Side-chain replacements in a nanobody against AP-1 subunit sigma-1A

The surface this nanobody covers on AP-1 complex subunit sigma-1A (isoform 2) centres on a helix bearing both hydrophobic and charged side chains, bordered by loops, a strand and the end of another helix. All structures here are predicted, and every verdict on binding is computed from them rather than measured.

Target sequence: MMRFMLLFSRQGKLRLQKWYLATSDKERKKMVRELMQVVLARKPKMCSFLEWRDLKVVYKRYASLYFCCAIEGQDNELITLELIHRYVELLDKYFGSVCELDIIFNFEKAYFILDEFLMGGDVQDTSTFPFSH

Starting nanobody: QVQLVESGGGLVQAGGSLRLSCTASGYTVSTNATAWYRQAPGKERELVAAILSGGDLHYADSVKGRFTISRDNTKNTVSLQMDSLKPEDTAVYYCNAVLFPEYSTRNSEFWGQGTQVTVSS

Co-folded model of the target and the binder:
């Protein structure tokens, strides 16, 4: 199971987070801080997956953003790599580019696209996205 | 129905080369993601190399510079060229394919039966 997905900048600014296992706000903040530090310290030529705590972490950088997923030990990294790739394709399709500014100014749409993509239409939760603005 | 057939495994001395092939039926390699995993006795299965639907390549650090994943869309085959082989590369190598419906994380994953690679010192 995927435990969470993060989008953060090279400077360590969290832009999006999605959690799929119940986790307290305190623990979420701790895990995000630790994982960003680990991922941002890696050299550009290092592989896109690593072990962290009891999880496997799969990440990829696109422009100034890091797409980072945490999955359980039995989960398939190929599925996660392709998921990141397809999410980036969806963002590019909807915004015309995949850049940090598009995520910042359109974070509600970025969350909506992620939720629709991850649920694939299986779960109808129309109450979770703030529509405004 | 998707079927994946691996071939090209065998016994080779350290420093040698092998080329593994994964031939797919019921699955198009050019528009889907395919990977090679390996599992040595007593170890967890590990991702070795992947080619994503968009063509992006990924390698485990332990094989970068020595292994090359590629696909041949005409033969519907994904290959793993393994050079500078080490005894630590000894494992059963599995082809893994993932089908994603467009705009969905609901997917189907498929596995070959595996091909043995043995690297002697």
């Amino acid at each position: 199971m995927m435990r969470f997905m993060l989008l953060f900048s090279r400077q360590g600014k969290l832009r999006l987070q999605k959690w799929y296992l119940a986790t307290s706000d305190k623990e979420r903040k701790k895990m995000v801080r630790e994982l960003m530090q680990v991922v941002l310290a890696r050299k550009p030529k290092m592989c896109s997956f690593l072990e962290w705590r009891d999880l496997k972490v799969v990440y990829k950088r696109y422009a100034s953003l890091y797409f980072c997923c945490a999955i359980e030990g039995q989960d398939n990294e190929l599925i996660t790599l392709e998921l990141i790739h397809r999410y980036v394709e969806l963002l590019d399709k909807y915004f015309g580019s995949v850049c940090e500014l598009d995520i910042i100014f359109n974070f509600e749409k970025a969350y909506f696209i992620l939720d629709e993509f991850l649920m694939g239409g299986d779960v109808q939760d129309t109450s979770t996205f703030p529509f405004s603005h | 129905q998707v079927q994946l057939v691996e071939s090209g495994g065998g016994l080779v001395q350290a420093g040698g080369s092998l080329r593994l092939s994964c031939t797919a039926s019921g699955y198009t390699v050019s528009t889907n993601a395919t990977a090679w995993y390996r599992q040595a006795p007593g170890k967890e299965r590990e991702l070795v190399a992947a080619i994503l639907s968009g063509g992006d390549l990924h390698y485990a650090d332990s094989v970068k510079g020595r292994f090359t994943i590629s696909r041949d869309n005409t033969k519907n085959t994904v290959s793993l060229q393994m050079d500078s082989l080490k005894p630590e590369d000894t494992a059963v190598y599995y082809c893994n394919a993932v089908l994603f419906p467009e705009y969905s994380t609901r997917n189907s994953e498929f596995w070959g039966q595996g091909t043995q690679v043995t690297v002697s010192s």

Residues are numbered sequentially along each chain, not by an antibody scheme. Each variant is compared with the baseline, the best design up to that point.

1. Problem. The binder's Tyr103, in CDR3, has no steady contact with the target. Does Tyr103 to Gln bring about stronger predicted binding than the baseline's?

Solution. No; predicted binding roughly matches the baseline, which stays. Glutamine finds no lasting partner either, so the aromatic ring probably adds little to the interface.

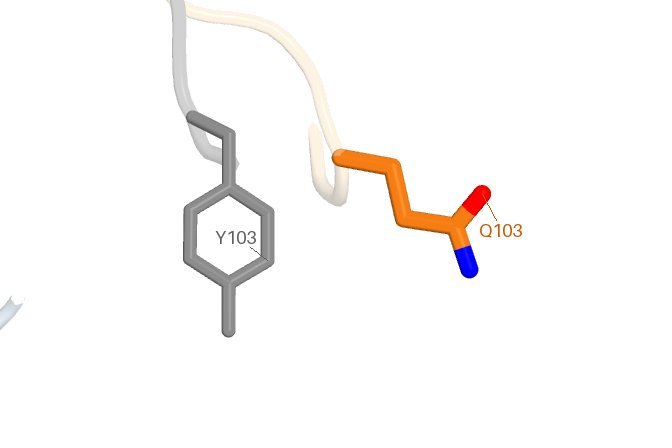
Tyr103 to Gln, with the old binder laid onto the new pose and no target residue near enough to draw; close-ups show old side chains gray, new ones orange and target residues blue. In every panel, a dashed line is a polar contact in that particular model; a bond that most other predictions lack is treated as absent in the text.

2. Problem. Ala33, in the binder's CDR1, rests against the target's helical Leu78 and Glu82. If Ala33 to Pro were made, would you expect a stronger or weaker binder?

Solution. Stronger, by prediction, and Pro33 enters the baseline. It touches the same residues, so new partners do not explain the gain. Its compact ring may fill the space more snugly or steady the backbone.

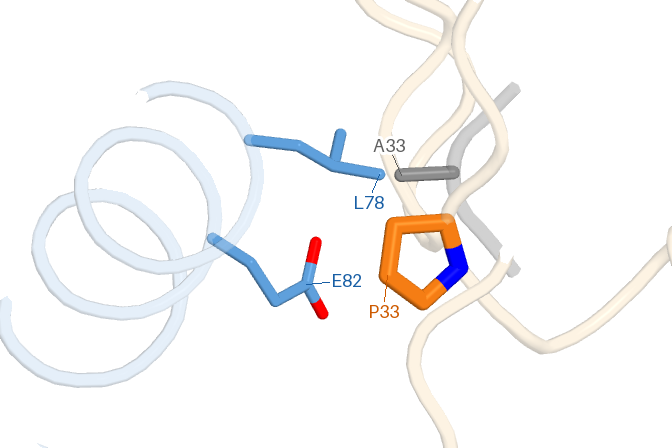
Ala33 to Pro, beside the target's Leu78 and Glu82.

3. Problem. Gly54, in the binder's CDR2, only grazes the target's His85. Might Gly54 to Asn make this a weaker binder in the model?

Solution. Not weaker; predicted to be stronger, in fact. Asn54 lies against His85 and hydrogen-bonds to it, so a small amide seems a good partner for that polar ring. The baseline now carries Pro33 and Asn54.

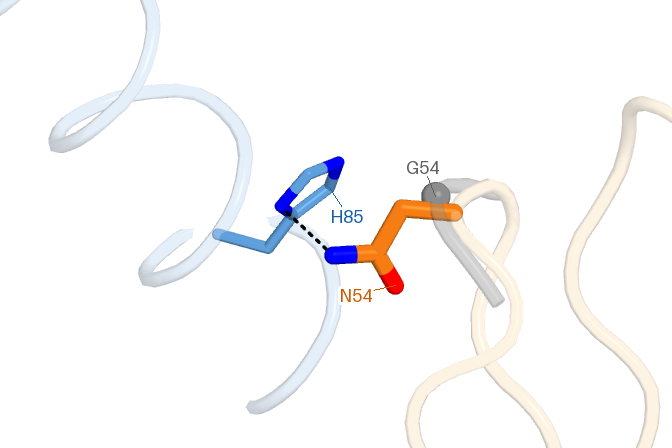
Gly54 to Asn, beside the target's His85.

4. Problem. Consider Glu109 to Ser in CDR3, where the binder's glutamate hydrogen-bonds to the target's Asn76. Does it raise, lower or preserve predicted binding?

Solution. It preserves predicted binding, and Glu109 stays. Serine merely brushes the target's Asn76, Ile79 and Asp125 through Ser127, while the binder's Tyr37 gains a hydrogen bond to the target's Leu78 backbone. The lost bond may be dispensable or offset by that gain.

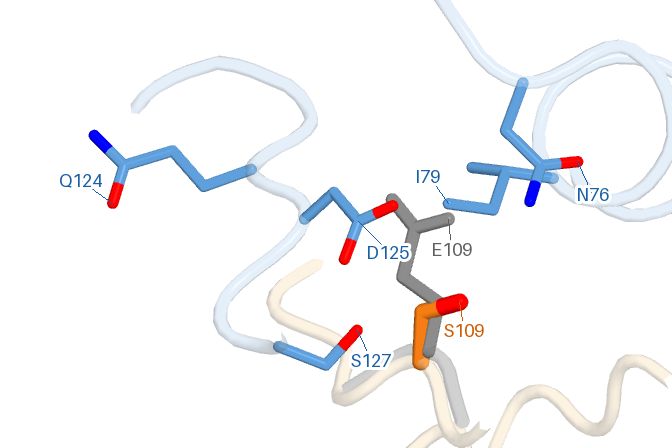
Glu109 to Ser, with the target's Asn76, Ile79, Gln124, Asp125 and Ser127.

5. Problem. Phe100, in the binder's CDR3, lies across the target's Ile79, Glu82, Leu83 and Arg86. Does the Phe100 to Lys variant enhance modelled binding?

Solution. No, it reduces modelled binding, so Phe100 stays. Lysine only skims Arg86, and the pose shifts. The binder's Thr105 loses the target's Phe117, and Asn107 loses Ile79, although Glu109 now reaches Ile79. A positive charge probably suits neither the hydrophobic patch nor the neighbouring arginine.

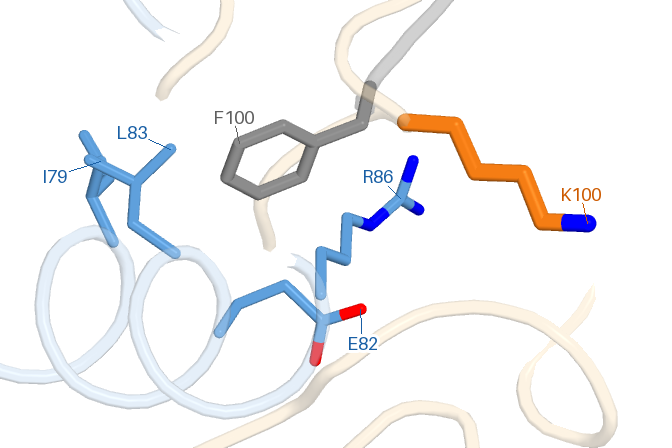
Phe100 to Lys, with the target's Ile79, Glu82, Leu83 and Arg86.

6. Problem. The binder's Pro33 sits against the target's Leu78 and Glu82. Does the Pro33 to Thr variant lose predicted affinity?

Solution. Yes, much predicted affinity is lost, and Pro33 stays. No reliable pose emerges, so the cause is a guess: threonine branches at its beta carbon and carries a hydroxyl, and either could be awkward here.

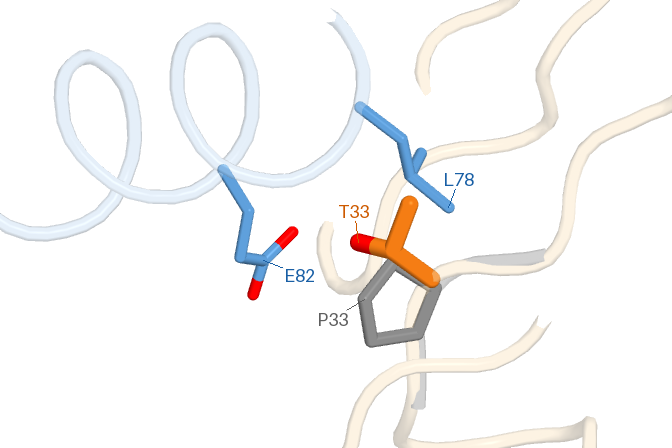
Pro33 to Thr, laid onto the earlier design's pose, with the target's Leu78 and Glu82.

7. Problem. The binder's Phe100 covers the target's Ile79, Glu82, Leu83 and Arg86. Does Phe100 to Ile bring about stronger predicted binding?

Solution. No; predicted binding is about level, and the baseline stands. Isoleucine covers the same residues and adds a backbone hydrogen bond to Arg86. The binder's Glu109 settles against the target's Asn76 and Ile79, while Thr105 lets go of Phe117. Set beside lysine, this suggests that hydrophobic bulk matters more than aromaticity.

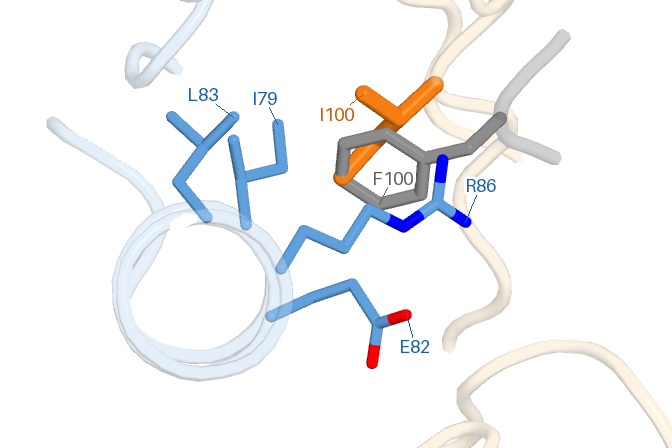
Phe100 to Ile, with the target's Ile79, Glu82, Leu83 and Arg86.

8. Problem. If Pro33 to Ile were made, replacing the binder's ring against the target's Leu78 and Glu82, would you expect a stronger or weaker binder?

Solution. Much weaker in the prediction, with no dependable pose, so proline remains. Isoleucine has no hydroxyl, which makes bulk or branching a likelier shared cause than polarity.

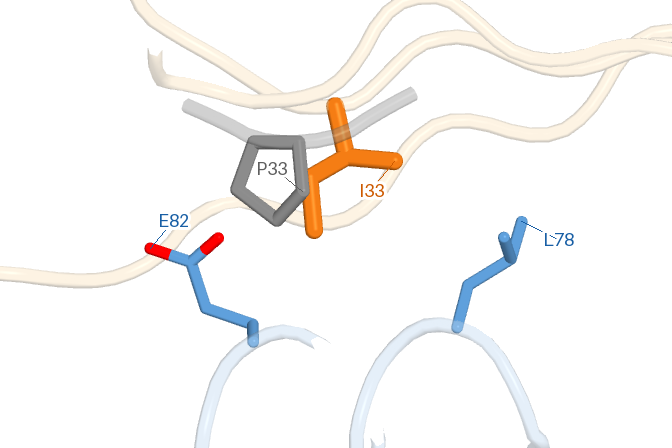
Pro33 to Ile, beside the target's Leu78 and Glu82.

9. Problem. Ser53, in the binder's CDR2, hydrogen-bonds to the target's Glu82 and His85 through its hydroxyl, and to Glu82 through its backbone. Could Ser53 to Asp weaken predicted binding?

Solution. Yes, it gives a far weaker predicted binder, and Ser53 stays. The model cannot place this variant with confidence. Aspartate would remove a hydrogen-bond donor and put a negative charge beside Glu82, both plausible costs.

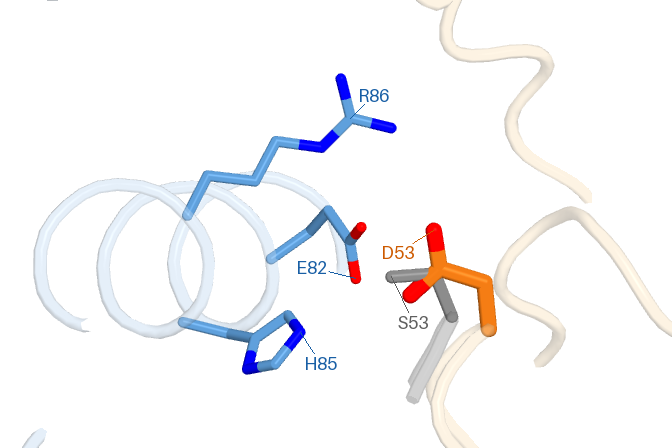
Ser53 to Asp, with the target's Glu82, His85 and Arg86.

10. Problem. Consider Asn54 to Leu, where the binder's amide touches and hydrogen-bonds to the target's His85. Does it raise, lower or preserve computed binding?

Solution. It lowers computed binding sharply and leaves no trustworthy pose, so Asn54 stays. Losing the hydrogen bond seems only part of the reason, since glycine was workable here. Leucine's hydrophobic bulk may fit poorly, or the loop may need a backbone shape that glycine and asparagine adopt more easily.

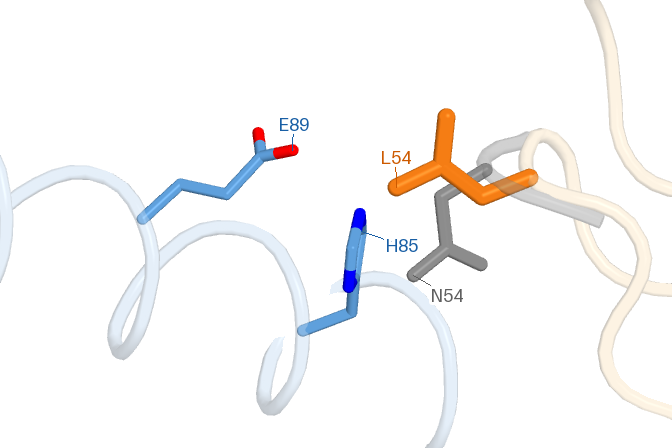
Asn54 to Leu, with the target's His85 and Glu89.

11. Problem. The hydroxyl of the binder's Ser53 bonds to the target's Glu82 and His85. Does the Ser53 to Leu variant enhance predicted binding?

Solution. No, it greatly reduces predicted binding, and serine is retained. The backbone bond to Glu82 survives, but the side-chain bonds vanish. Elsewhere, the binder's Pro101 gains a backbone hydrogen bond to the target's Arg86, and Lys64 loses touch with Cys47. Together with aspartate, this points to a need for a small, neutral donor.

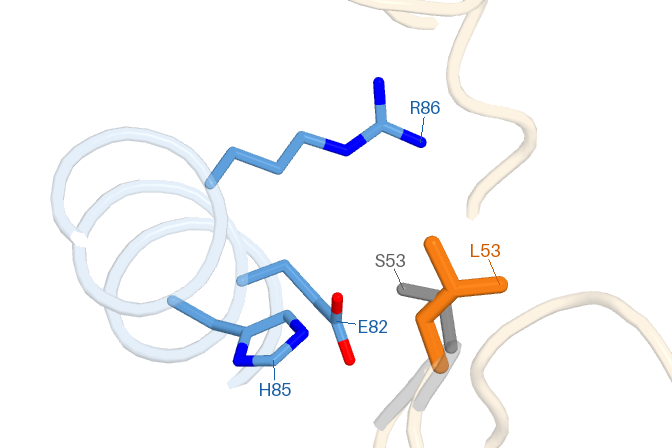
Ser53 to Leu, with the target's Glu82, His85 and Arg86.

12. Problem. With the binder's Pro33 nestled against the target's Leu78 and Glu82, does the Pro33 to Val variant lose modelled affinity?

Solution. Yes, modelled affinity falls steeply, no convincing pose is found, and Pro33 stays. Valine is close to proline in size but shares its beta branch with threonine and isoleucine. Since alanine is tolerated, branching looks like the common obstacle.

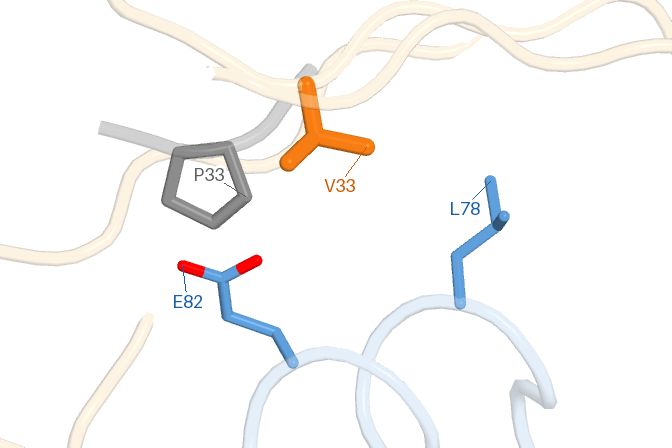
Pro33 to Val, beside the target's Leu78 and Glu82.

13. Problem. Ser104, in the binder's CDR3, makes only glancing contact with the target's Phe131. Does Ser104 to Glu bring about stronger predicted binding?

Solution. No; predicted binding is much the same, and the baseline is unchanged. Glutamate just brushes the target's Phe117 instead, suggesting a fringe position with room for a charge.

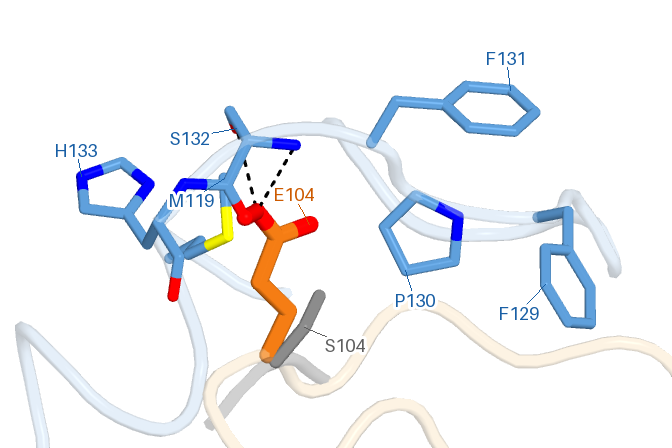
Ser104 to Glu, with the target's Met119 and Phe129 through His133.

14. Problem. Leu52, in the binder's CDR2, presses on the target's Leu81. If Leu52 to Phe were made, would you expect a stronger or weaker binder?

Solution. Far weaker by computation, with no credible pose, so Leu52 stays. Both side chains are hydrophobic, so shape is the likely trouble: a broad, rigid ring may not fit against the helix.

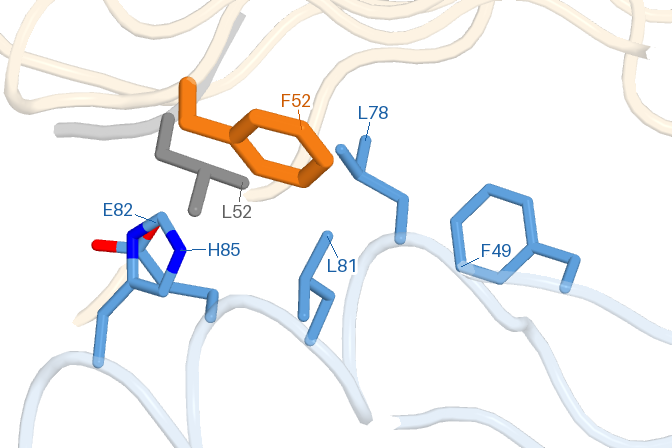
Leu52 to Phe, with the target's Phe49, Leu78, Leu81, Glu82 and His85.

15. Problem. Pro101, in the binder's CDR3, lightly touches the target's Arg86. Would Pro101 to Gln make this a weaker predicted binder?

Solution. Not weaker, just about equivalent in the model, and the baseline holds. Glutamine has the same faint contact, so this part of the loop apparently does not depend on proline's rigidity.

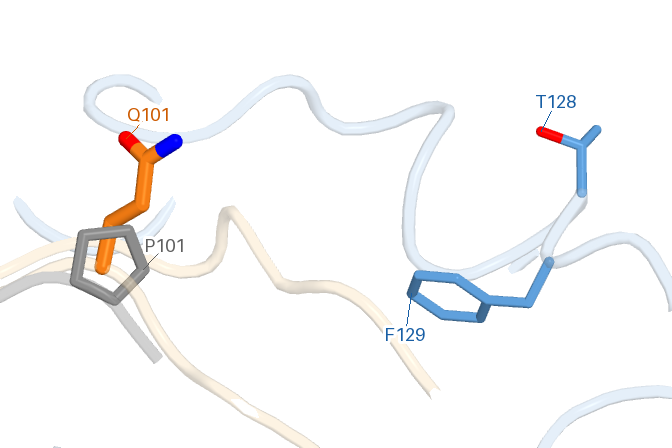
Pro101 to Gln, with the target's Thr128 and Phe129.

16. Problem. Consider Val98 to Asp in CDR3, where the binder's valine meets the target's Leu78 and Ile79. Does it raise, lower or preserve predicted binding?

Solution. It lowers predicted binding severely, and Val98 stays. The nanobody adopts a different pose, with Asp98 hydrogen-bonded to the target's Ser64 and near the like charge of the target's Glu100. Burying a carboxylate against leucine and isoleucine is probably too costly for the original pose.

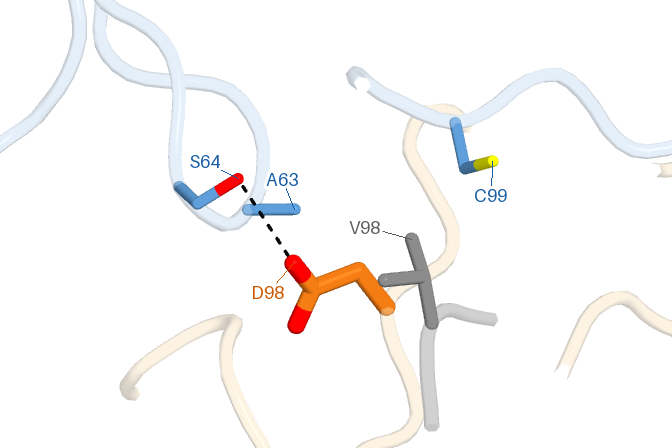
Val98 to Asp, with the old binder laid onto the new pose and the target's Ala63, Ser64 and Cys99 drawn.

17. Problem. The binder's Tyr103 has no consistent partner on the target. Does the Tyr103 to Ser variant enhance computed binding?

Solution. No, computed binding is essentially unaltered, and tyrosine stays. Serine, like glutamine, makes no steady contact, as expected for a side chain outside the interface.

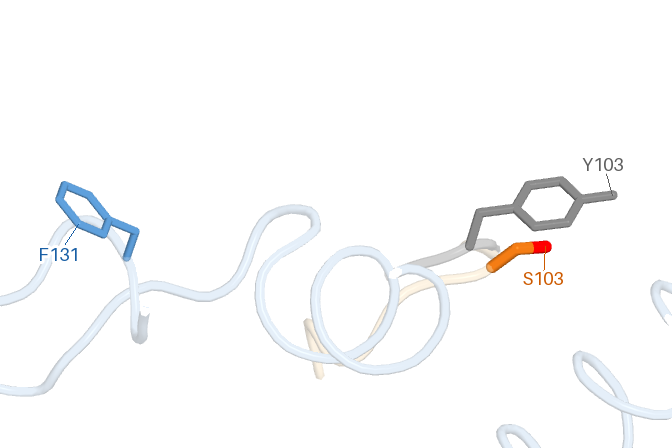
Tyr103 to Ser, with the target's Phe131.

The best design overall carries Ala33 to Pro and Gly54 to Asn. It is predicted to bind better than the starting nanobody, with moderate confidence in the modelled interface.

Final nanobody: QVQLVESGGGLVQAGGSLRLSCTASGYTVSTNPTAWYRQAPGKERELVAAILSNGDLHYADSVKGRFTISRDNTKNTVSLQMDSLKPEDTAVYYCNAVLFPEYSTRNSEFWGQGTQVTVSS

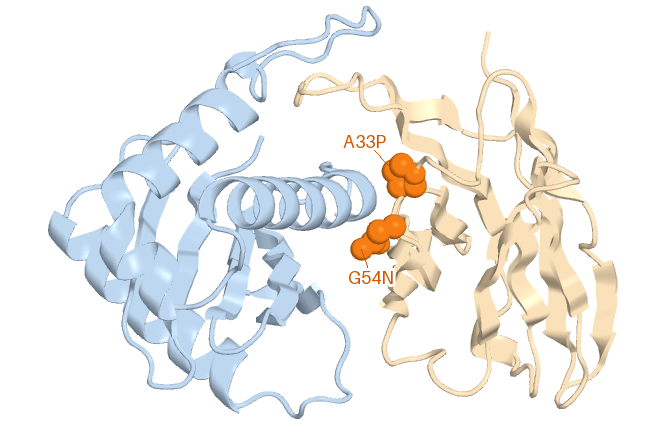
The whole final complex, with the target pale blue, the binder pale orange and the side chains changed from the start as orange spheres.

The predictions favor a close fit along the target's helix from Leu78 to Arg86. On its hydrophobic side, they favor proline at binder position 33, leucine at 52, valine at 98 and phenylalanine or isoleucine at 100. Facing the target's Glu82 and His85, they favor small, neutral hydrogen-bonding side chains: serine at 53 and asparagine at 54.

Binder positions 101, 103, 104 and 109 accept the replacements tried without clear gain. Framework contacts, including the binder's Tyr37 with the target's Asn76 and Glu77 and the binder's Asp61 salt bridge to the target's Arg42, appear in both the starting and final models but are untested. The predictions argue against beta branching at 33, phenylalanine at 52, aspartate at 53, leucine at 53 or 54, and charges such as aspartate at 98 or lysine at 100.